Side-chain changes in a minibinder against a plant B box protein

The target is a B box-type domain-containing protein from flowering plants (Mesangiospermae), possibly a single domain of it. Its binding site combines nonpolar side chains with several arginines and a pair of acidic residues, spread over helices, strands and loops.

Target sequence: MGIKKPSWLEALYVEKFFVPCSIHESAKKNEKNVCCLDCCISICPHCVTSHRFHRLLQIRRYVYHEVVRLEDLENLIDCSNIQAYTINNAKVVFIKKRPQNRQFKGGNYCTSCDRSLQEPYIHCSLGCKVRVLRLVELS

Starting minibinder, 85 residues: PPPLSPSEEAALLIRFLRSNASYLRRAGPAEYDRLLAEAEERARRNEDGVSELHEASDALFQKDLANDQEEDEEEKKKANEQQQQ

Co-folded model of the target and the binder:
């Protein structure tokens, strides 16, 4: 028996966030900024009531990139070796690799995408870790 | 199928409150504690009024989402100001 990675990890990577909800097209603040981990879909704030018995994960946008609070993600999976960033007094993890920036000579780099990292981190984002490691969902 | 009793509805609300405790407590720890206590009371006594507690619980969750949106907008504004300086 192999260890199976949670299906919602794929959803975090492939689902579109911060796009209008087709169910609540006319409502204000209808962008999809929550992931339902049990349905593996992105949902808007108005859809939360329909998923009130499901596990939910809030998605944030830092400028133009999607992040998740580290404290929320750590309850779900092992986040070791992923570089976290501090934004507004909260530690966050980027979901996807970001466009490649100028590399500094020497130093520590993401094993998957060569983005510069602080030691001793190995991955710049959740997506990079998922590509190289099997993750087991924490109970 | 028969409709849920107030106690059964309250049990579902308690599950929601506990499953999402990190978000709800972050938005309002005193309000979270009050909502959980009131839901437990309705579950014990089979009393109406659970839908109002659901509405308040949803509002608390929405407050957490809105706080995050405000922080993200402020951070974007700061990034733009640094580019202009």
């Amino acid at each position: 028996m192999g260890i199976k990675k949670p299906s919602w990890l794929e959803a975090l990577y492939v689902e579109k966030f911060f796009v209008p909800c087709s169910i609540h097209e006319s409502a204000k603040k209808n962008e999809k900024n929550v992931c339902c981990l049990d349905c593996c879909i992105s949902i808007c704030p108005h859809c939360v009531t329909s998923h009130r018995f499901h596990r939910l994960l809030q998605i944030r946008r830092y400028v133009y990139h999607e992040v998740v609070r580290l404290e929320d993600l750590e309850n779900l999976i092992d986040c070791s070796n992923i570089q976290a960033y501090t934004i507004n007094n909260a530690k966050v993890v980027f979901i996807k690799k970001r466009p490649q920036n100028r590399q500094f000579k020497g130093g520590n780099y993401c094993t998957s995408c060569d983005r510069s990292l602080q030691e001793p981190y190995i991955h710049c984002s959740l997506g990079c870790k998922v590509r190289v490691l099997r993750l087991v969902e924490l109970s | 199928p028969p409709p849920l009793s107030p106690s059964e509805e309250a049990a579902l609300l308690i599950r929601f409150l506990r499953s999402n405790a990190s978000y709800l407590r972050r938005a309002g720890p005193a309000e979270y504690d009050r909502l959980l206590a009131e839901a437990e009371e309705r579950a014990r006594r089979n009393e109406d009024g659970v839908s109002e507690l659901h509405e308040a619980s949803d509002a608390l969750f929405q407050k957490d989402l809105a706080n995050d949106q405000e922080e993200d907008e402020e951070e974007k504004k700061k990034a733009n100001e640094q580019q202009q300086q």

Every structure and every effect on binding described here is computed rather than measured. Each variant is made from and compared with the baseline, the best design so far. Changes are always in the binder, and target residues are labelled as such.

What does p.Phe61Trp + p.Leu65Glu do to the starting design?

Result: Predicted binding is greatly reduced. In helix 3, Phe61 rests against target Val48 and Leu56, and Leu65 against target Val34, Pro45 and Gln58. The variant cannot be placed reliably, perhaps because this largely nonpolar patch suits neither extra bulk nor charge.

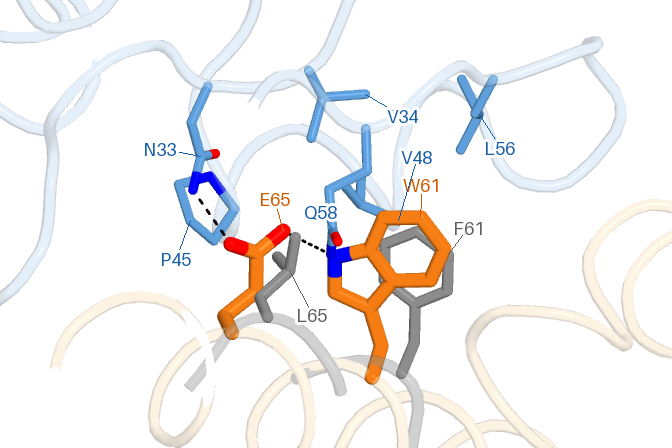
The p.Phe61Trp + p.Leu65Glu changes, with old side chains gray, new ones orange and target residues, including Val34, Pro45, Val48 and Leu56, blue. In every panel, a dashed line is a polar contact in that particular model; a bond that most other predictions lack is treated as absent in the text.

How does the charge reversal p.Asp68Lys in helix 3 fare?

Result: Predicted binding is about the same, and the baseline stays. Asp68 forms salt bridges with target Arg60 and Arg69. Lysine loses both but still lies against target Arg60, suggesting that these bridges add little.

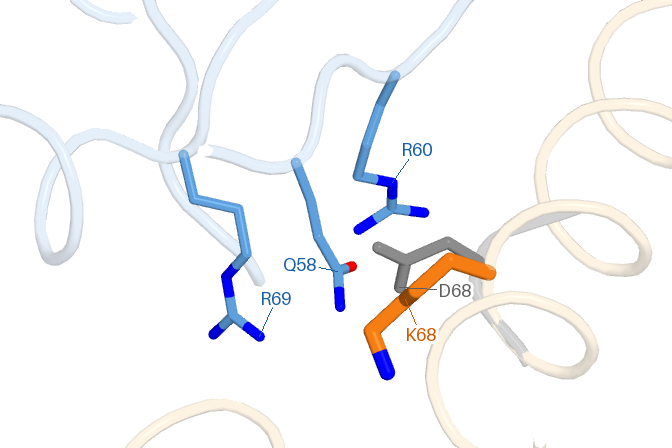
The p.Asp68Lys change beside target Gln58, Arg60 and Arg69.

What follows from p.Gln62Asp in helix 3?

Result: It is predicted to diminish binding sharply. Gln62 touches target Pro45 and hydrogen-bonds to its backbone. Aspartate is shorter and cannot donate a side-chain hydrogen bond, which may explain why no dependable complex emerges.

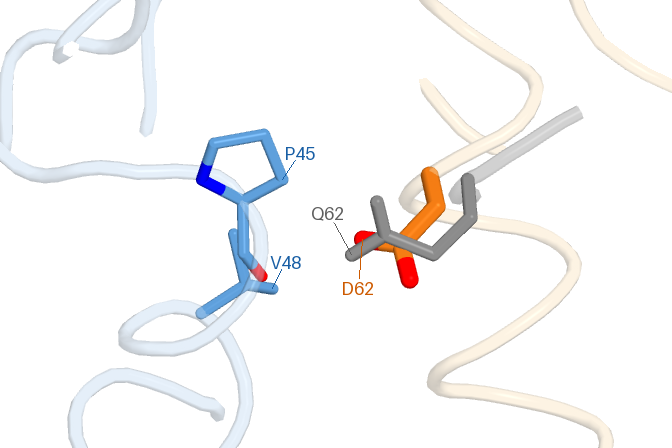
The p.Gln62Asp variant overlaid on the baseline's pose, near target Pro45 and Val48.

What is the effect of p.Gln69His in helix 3?

Result: The variant is expected to be a weaker binder. Gln69 only grazes target Lys29 and Asn33, and the variant's placement is uncertain, so the contacts do not explain the loss.

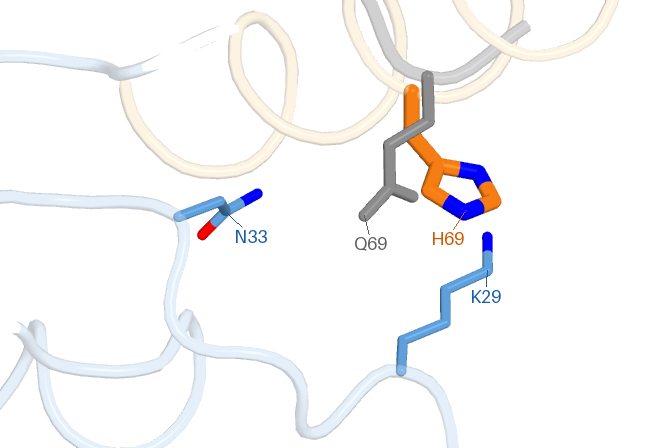
The p.Gln69His change beside target Lys29 and Asn33.

How does p.Glu71Asp in helix 3 compare?

Result: Predicted binding is reduced. Binder Glu71 forms a salt bridge with target Arg60. Aspartate keeps the charge but may lack the reach, although the modelled complex is too uncertain to show this.

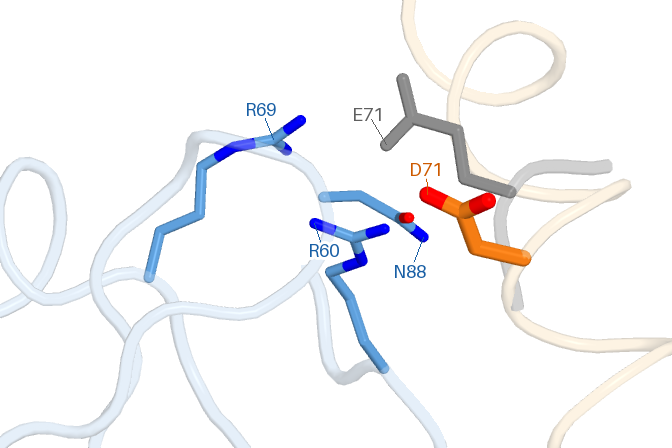
The p.Glu71Asp variant overlaid on the baseline's pose, near target Arg60, Arg69 and Asn88.

What happens with p.Tyr23Ile + p.Gln69Asp?

Result: Predicted binding is essentially unchanged, so neither change is kept. Tyr23 in helix 1 contacts target Leu56, Leu57, Gln58 and Asp72 and hydrogen-bonds to the backbone of that Leu56. Isoleucine merely brushes these residues, as Asp69 does target Asn33. New contacts may compensate: Phe16 meets target Phe53, while Asn20 and Ser22 hydrogen-bond to the target's His54 backbone and Asn75, respectively.

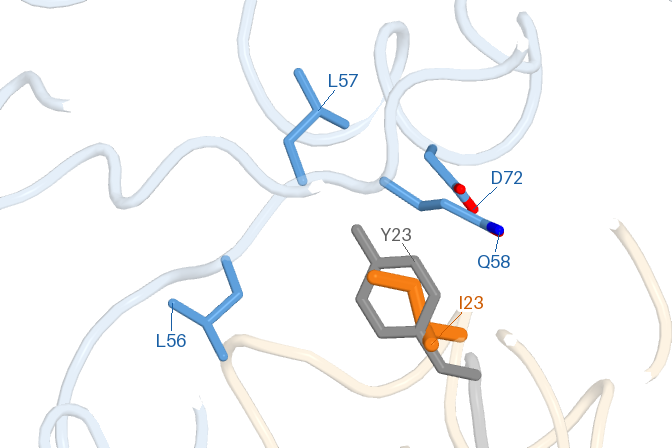
The p.Tyr23Ile change beside target Leu56, Leu57, Gln58 and Asp72.

What do two valines in helix 3, p.Gln62Val + p.Lys76Val, bring?

Result: A much weaker binder is expected, with no reliable placement. Valine cannot reproduce the hydrogen bond from Gln62 to target Pro45, and may not reach target Tyr64 as Lys76 does. Either change could be responsible.

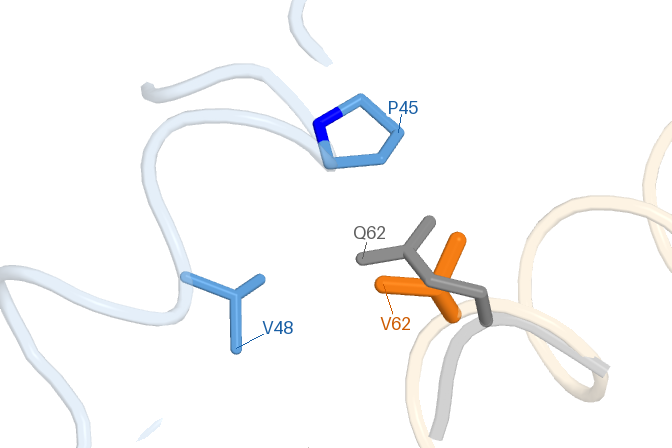
The p.Gln62Val change beside target Pro45 and Val48.

How does p.Arg26His + p.Lys78Phe turn out?

Result: The pair is predicted to diminish binding greatly. Arg26 in helix 1 lies along target Arg69 and forms salt bridges with target Glu71 and Asp72, whereas Lys78 in helix 3 has no consistent partner. The new contacts are uncertain, but a short, mostly neutral histidine probably cannot maintain those bridges.

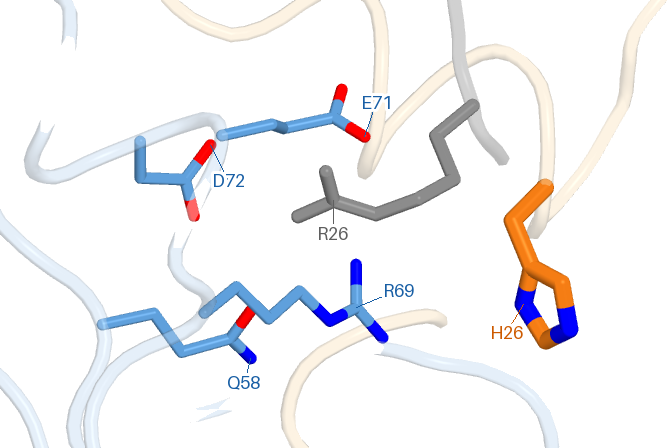
The p.Arg26His change beside target Arg69, Glu71 and Asp72.

What comes of p.Tyr23Asp + p.Phe61Asn?

Result: Predicted binding is severely reduced. Two aromatic rings that contact target Leu56 give way to small polar groups, and no convincing complex is found. Lost nonpolar contact is a likely cause.

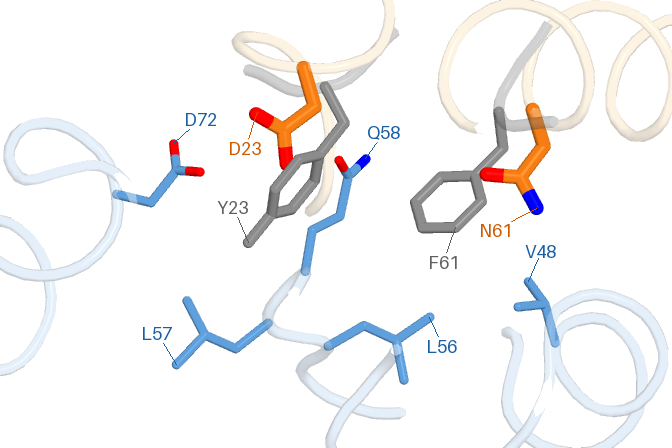
The p.Tyr23Asp + p.Phe61Asn variant overlaid on the baseline's pose, near target Val48, Leu56 and Gln58.

What does p.Phe61Ser do?

Result: This variant is expected to be a far weaker binder. Its placement is unresolved, and serine is probably too small and polar to cover target Val48 and Leu56. As a single change, it shows that position 61 matters in its own right.

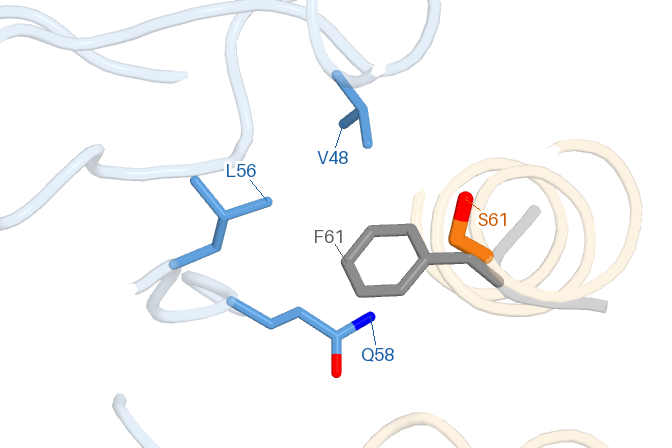
The p.Phe61Ser change beside target Val48, Leu56 and Gln58.

How does p.Arg26Lys + p.Leu65Ile fare?

Result: Predicted binding is much reduced, leaving no trustworthy arrangement. Lysine may span target Glu71 and Asp72 less well than arginine's broad tip, and isoleucine's branching may fit target Val34 and Pro45 poorly. The two effects cannot be separated.

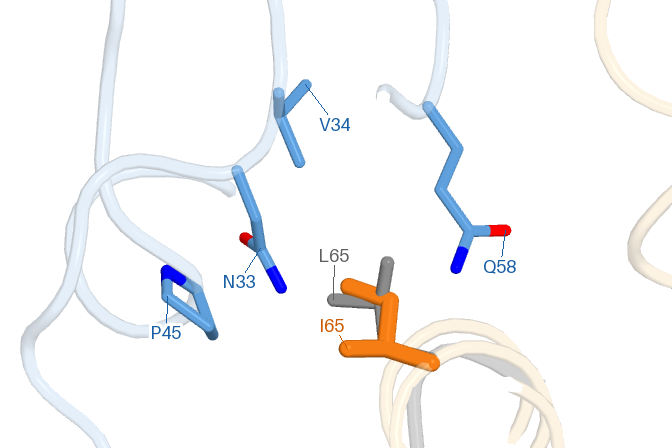
The p.Leu65Ile change beside target Val34, Pro45 and Gln58.

What follows from p.Leu12Val + p.Arg26Trp in helix 1?

Result: Together they are predicted to diminish binding steeply. Valine may fall short of target Phe53, which Leu12 touches, and tryptophan cannot form the salt bridges of Arg26. The variant is not positioned well enough to tell which matters.

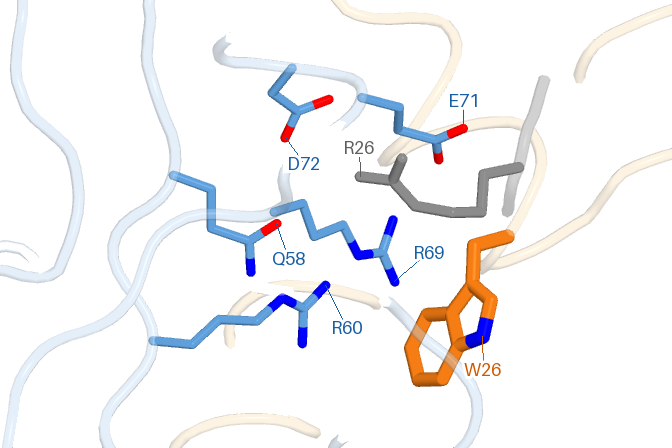
The p.Arg26Trp change beside target Arg69, Glu71 and Asp72.

What is the effect of p.Asn20Thr + p.Leu65Thr?

Result: A far weaker binder is expected, and its contacts are unclear. Asn20 in helix 1 only skims target His54 and Leu56, while Leu65 sits against target Val34 and Pro45. A smaller, polar residue at 65 is a plausible cause, though it is not tested alone.

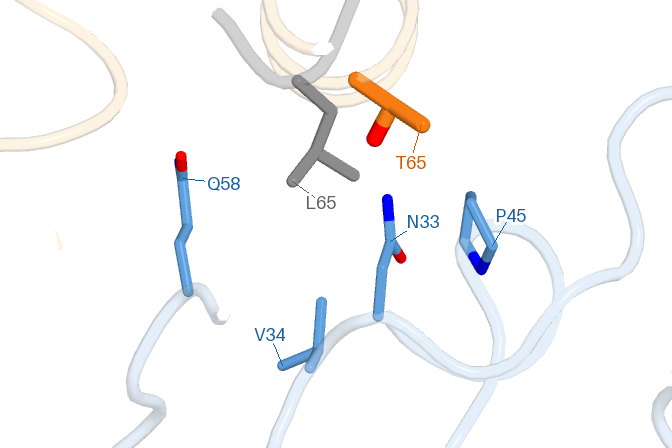
The p.Leu65Thr change overlaid on the baseline's pose, near target Val34, Pro45 and Gln58.

What happens with p.Tyr23Ile + p.His54Val?

Result: Predicted binding is improved, and this variant becomes the baseline. Binder His54 in helix 3 contacts target Arg52, and valine there also reaches target Phe53. Of the tyrosine's partners, Ile23 retains only target Asp72. Leu13 and Phe16 now meet target Phe53, and Ser19 meets target Arg55. A nonpolar cluster around that phenylalanine may explain the gain, but neither change is isolated.

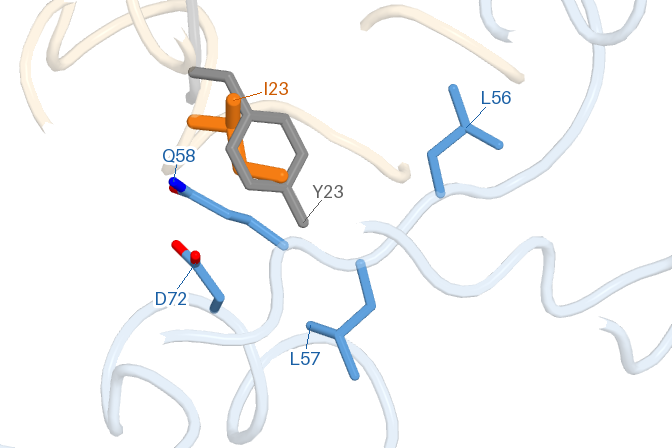
The p.Tyr23Ile change beside target Leu56, Leu57, Gln58 and Asp72.

How does p.Asp58Val in helix 3 compare?

Result: It is predicted to boost binding greatly and is carried forward. A salt bridge with target Arg52 is exchanged for contact with target Thr49. Elsewhere, Leu13 leaves target Phe53 and Lys76 approaches the like-charged target Arg61. Valine probably suits this spot because it can cover threonine's methyl group without the cost of stripping water from a carboxylate.

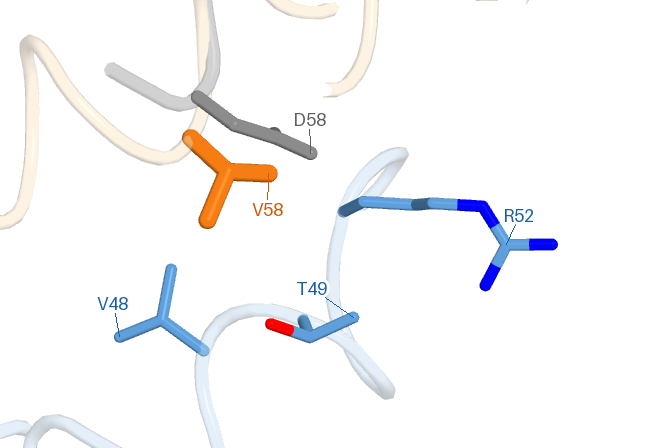
The p.Asp58Val change beside target Val48, Thr49 and Arg52.

What comes of p.Asp64Ala + p.Asn80Glu in helix 3?

Result: The variant is expected to be a stronger binder, and both changes join the baseline. Position 64 scarcely meets target Gln58 before or after, and position 80 keeps its hydrogen bond to target Tyr64. Ile23 shifts from target Asp72 to Gln58. Binder Asp68 and Glu71 gain hydrogen bonds to target Gln58 and Asn88, respectively, while binder Asp72 loses one to the target's Arg61 backbone. The benefit may therefore be indirect, and cannot be assigned to either change.

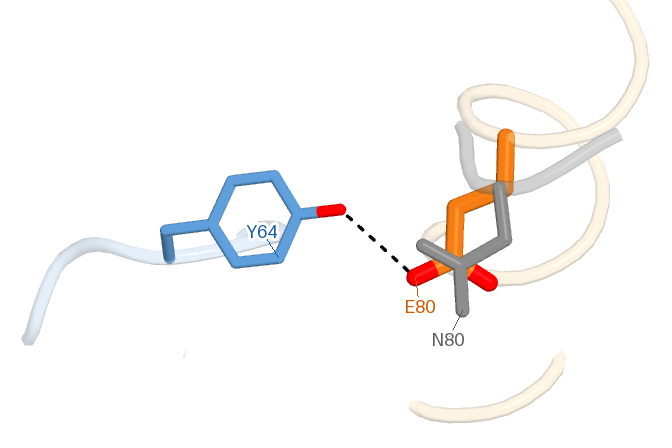
The p.Asn80Glu change beside target Tyr64.

What does p.Glu75Tyr in helix 3 do?

Result: Predicted binding holds about level, and the baseline stays. Glu75 rests on target Tyr62. Tyrosine adds a hydrogen bond there and touches target Val63 and Asn88, but binder Glu71 loses its bond to that asparagine, possibly offsetting the gain.

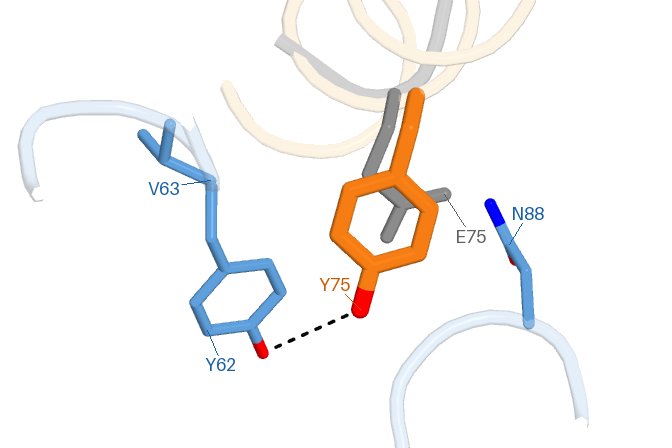
The p.Glu75Tyr change beside target Tyr62, Val63 and Asn88.

The best design overall carries p.Tyr23Ile + p.His54Val + p.Asp58Val + p.Asp64Ala + p.Asn80Glu and is expected to be a much stronger binder than the starting design.

Final sequence: PPPLSPSEEAALLIRFLRSNASILRRAGPAEYDRLLAEAEERARRNEDGVSELVEASVALFQKALANDQEEDEEEKKKAEEQQQQ

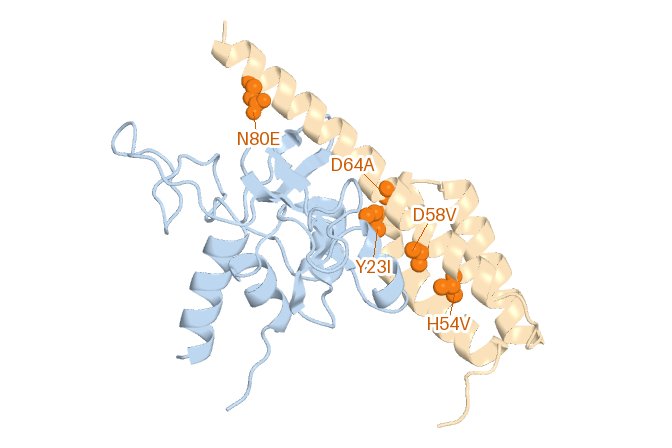
The whole final complex, with the target pale blue, the binder pale orange and side chains that differ from the start as orange spheres.

The predictions favor a nonpolar binder face: Leu12, Phe16 and Val54 around target Phe53, Val58 on target Thr49, Phe61 on target Val48 and Leu56, and Leu65 on target Val34 and Pro45. Around it, they favor long polar side chains: Arg26 for target Glu71 and Asp72, Gln62 for the target's Pro45 backbone, and binder Glu71 for target Arg60. Ala64 and Glu80 are favored as a pair, position 23 can hold tyrosine or isoleucine, and positions 68 and 75 tolerate the replacements tried.

Single changes argue against aspartate at binder positions 58, 62 and 71, serine at 61 and histidine at 69. Replacing Arg26 or Leu65 also looks risky, even with similar residues, though that evidence comes only from paired changes.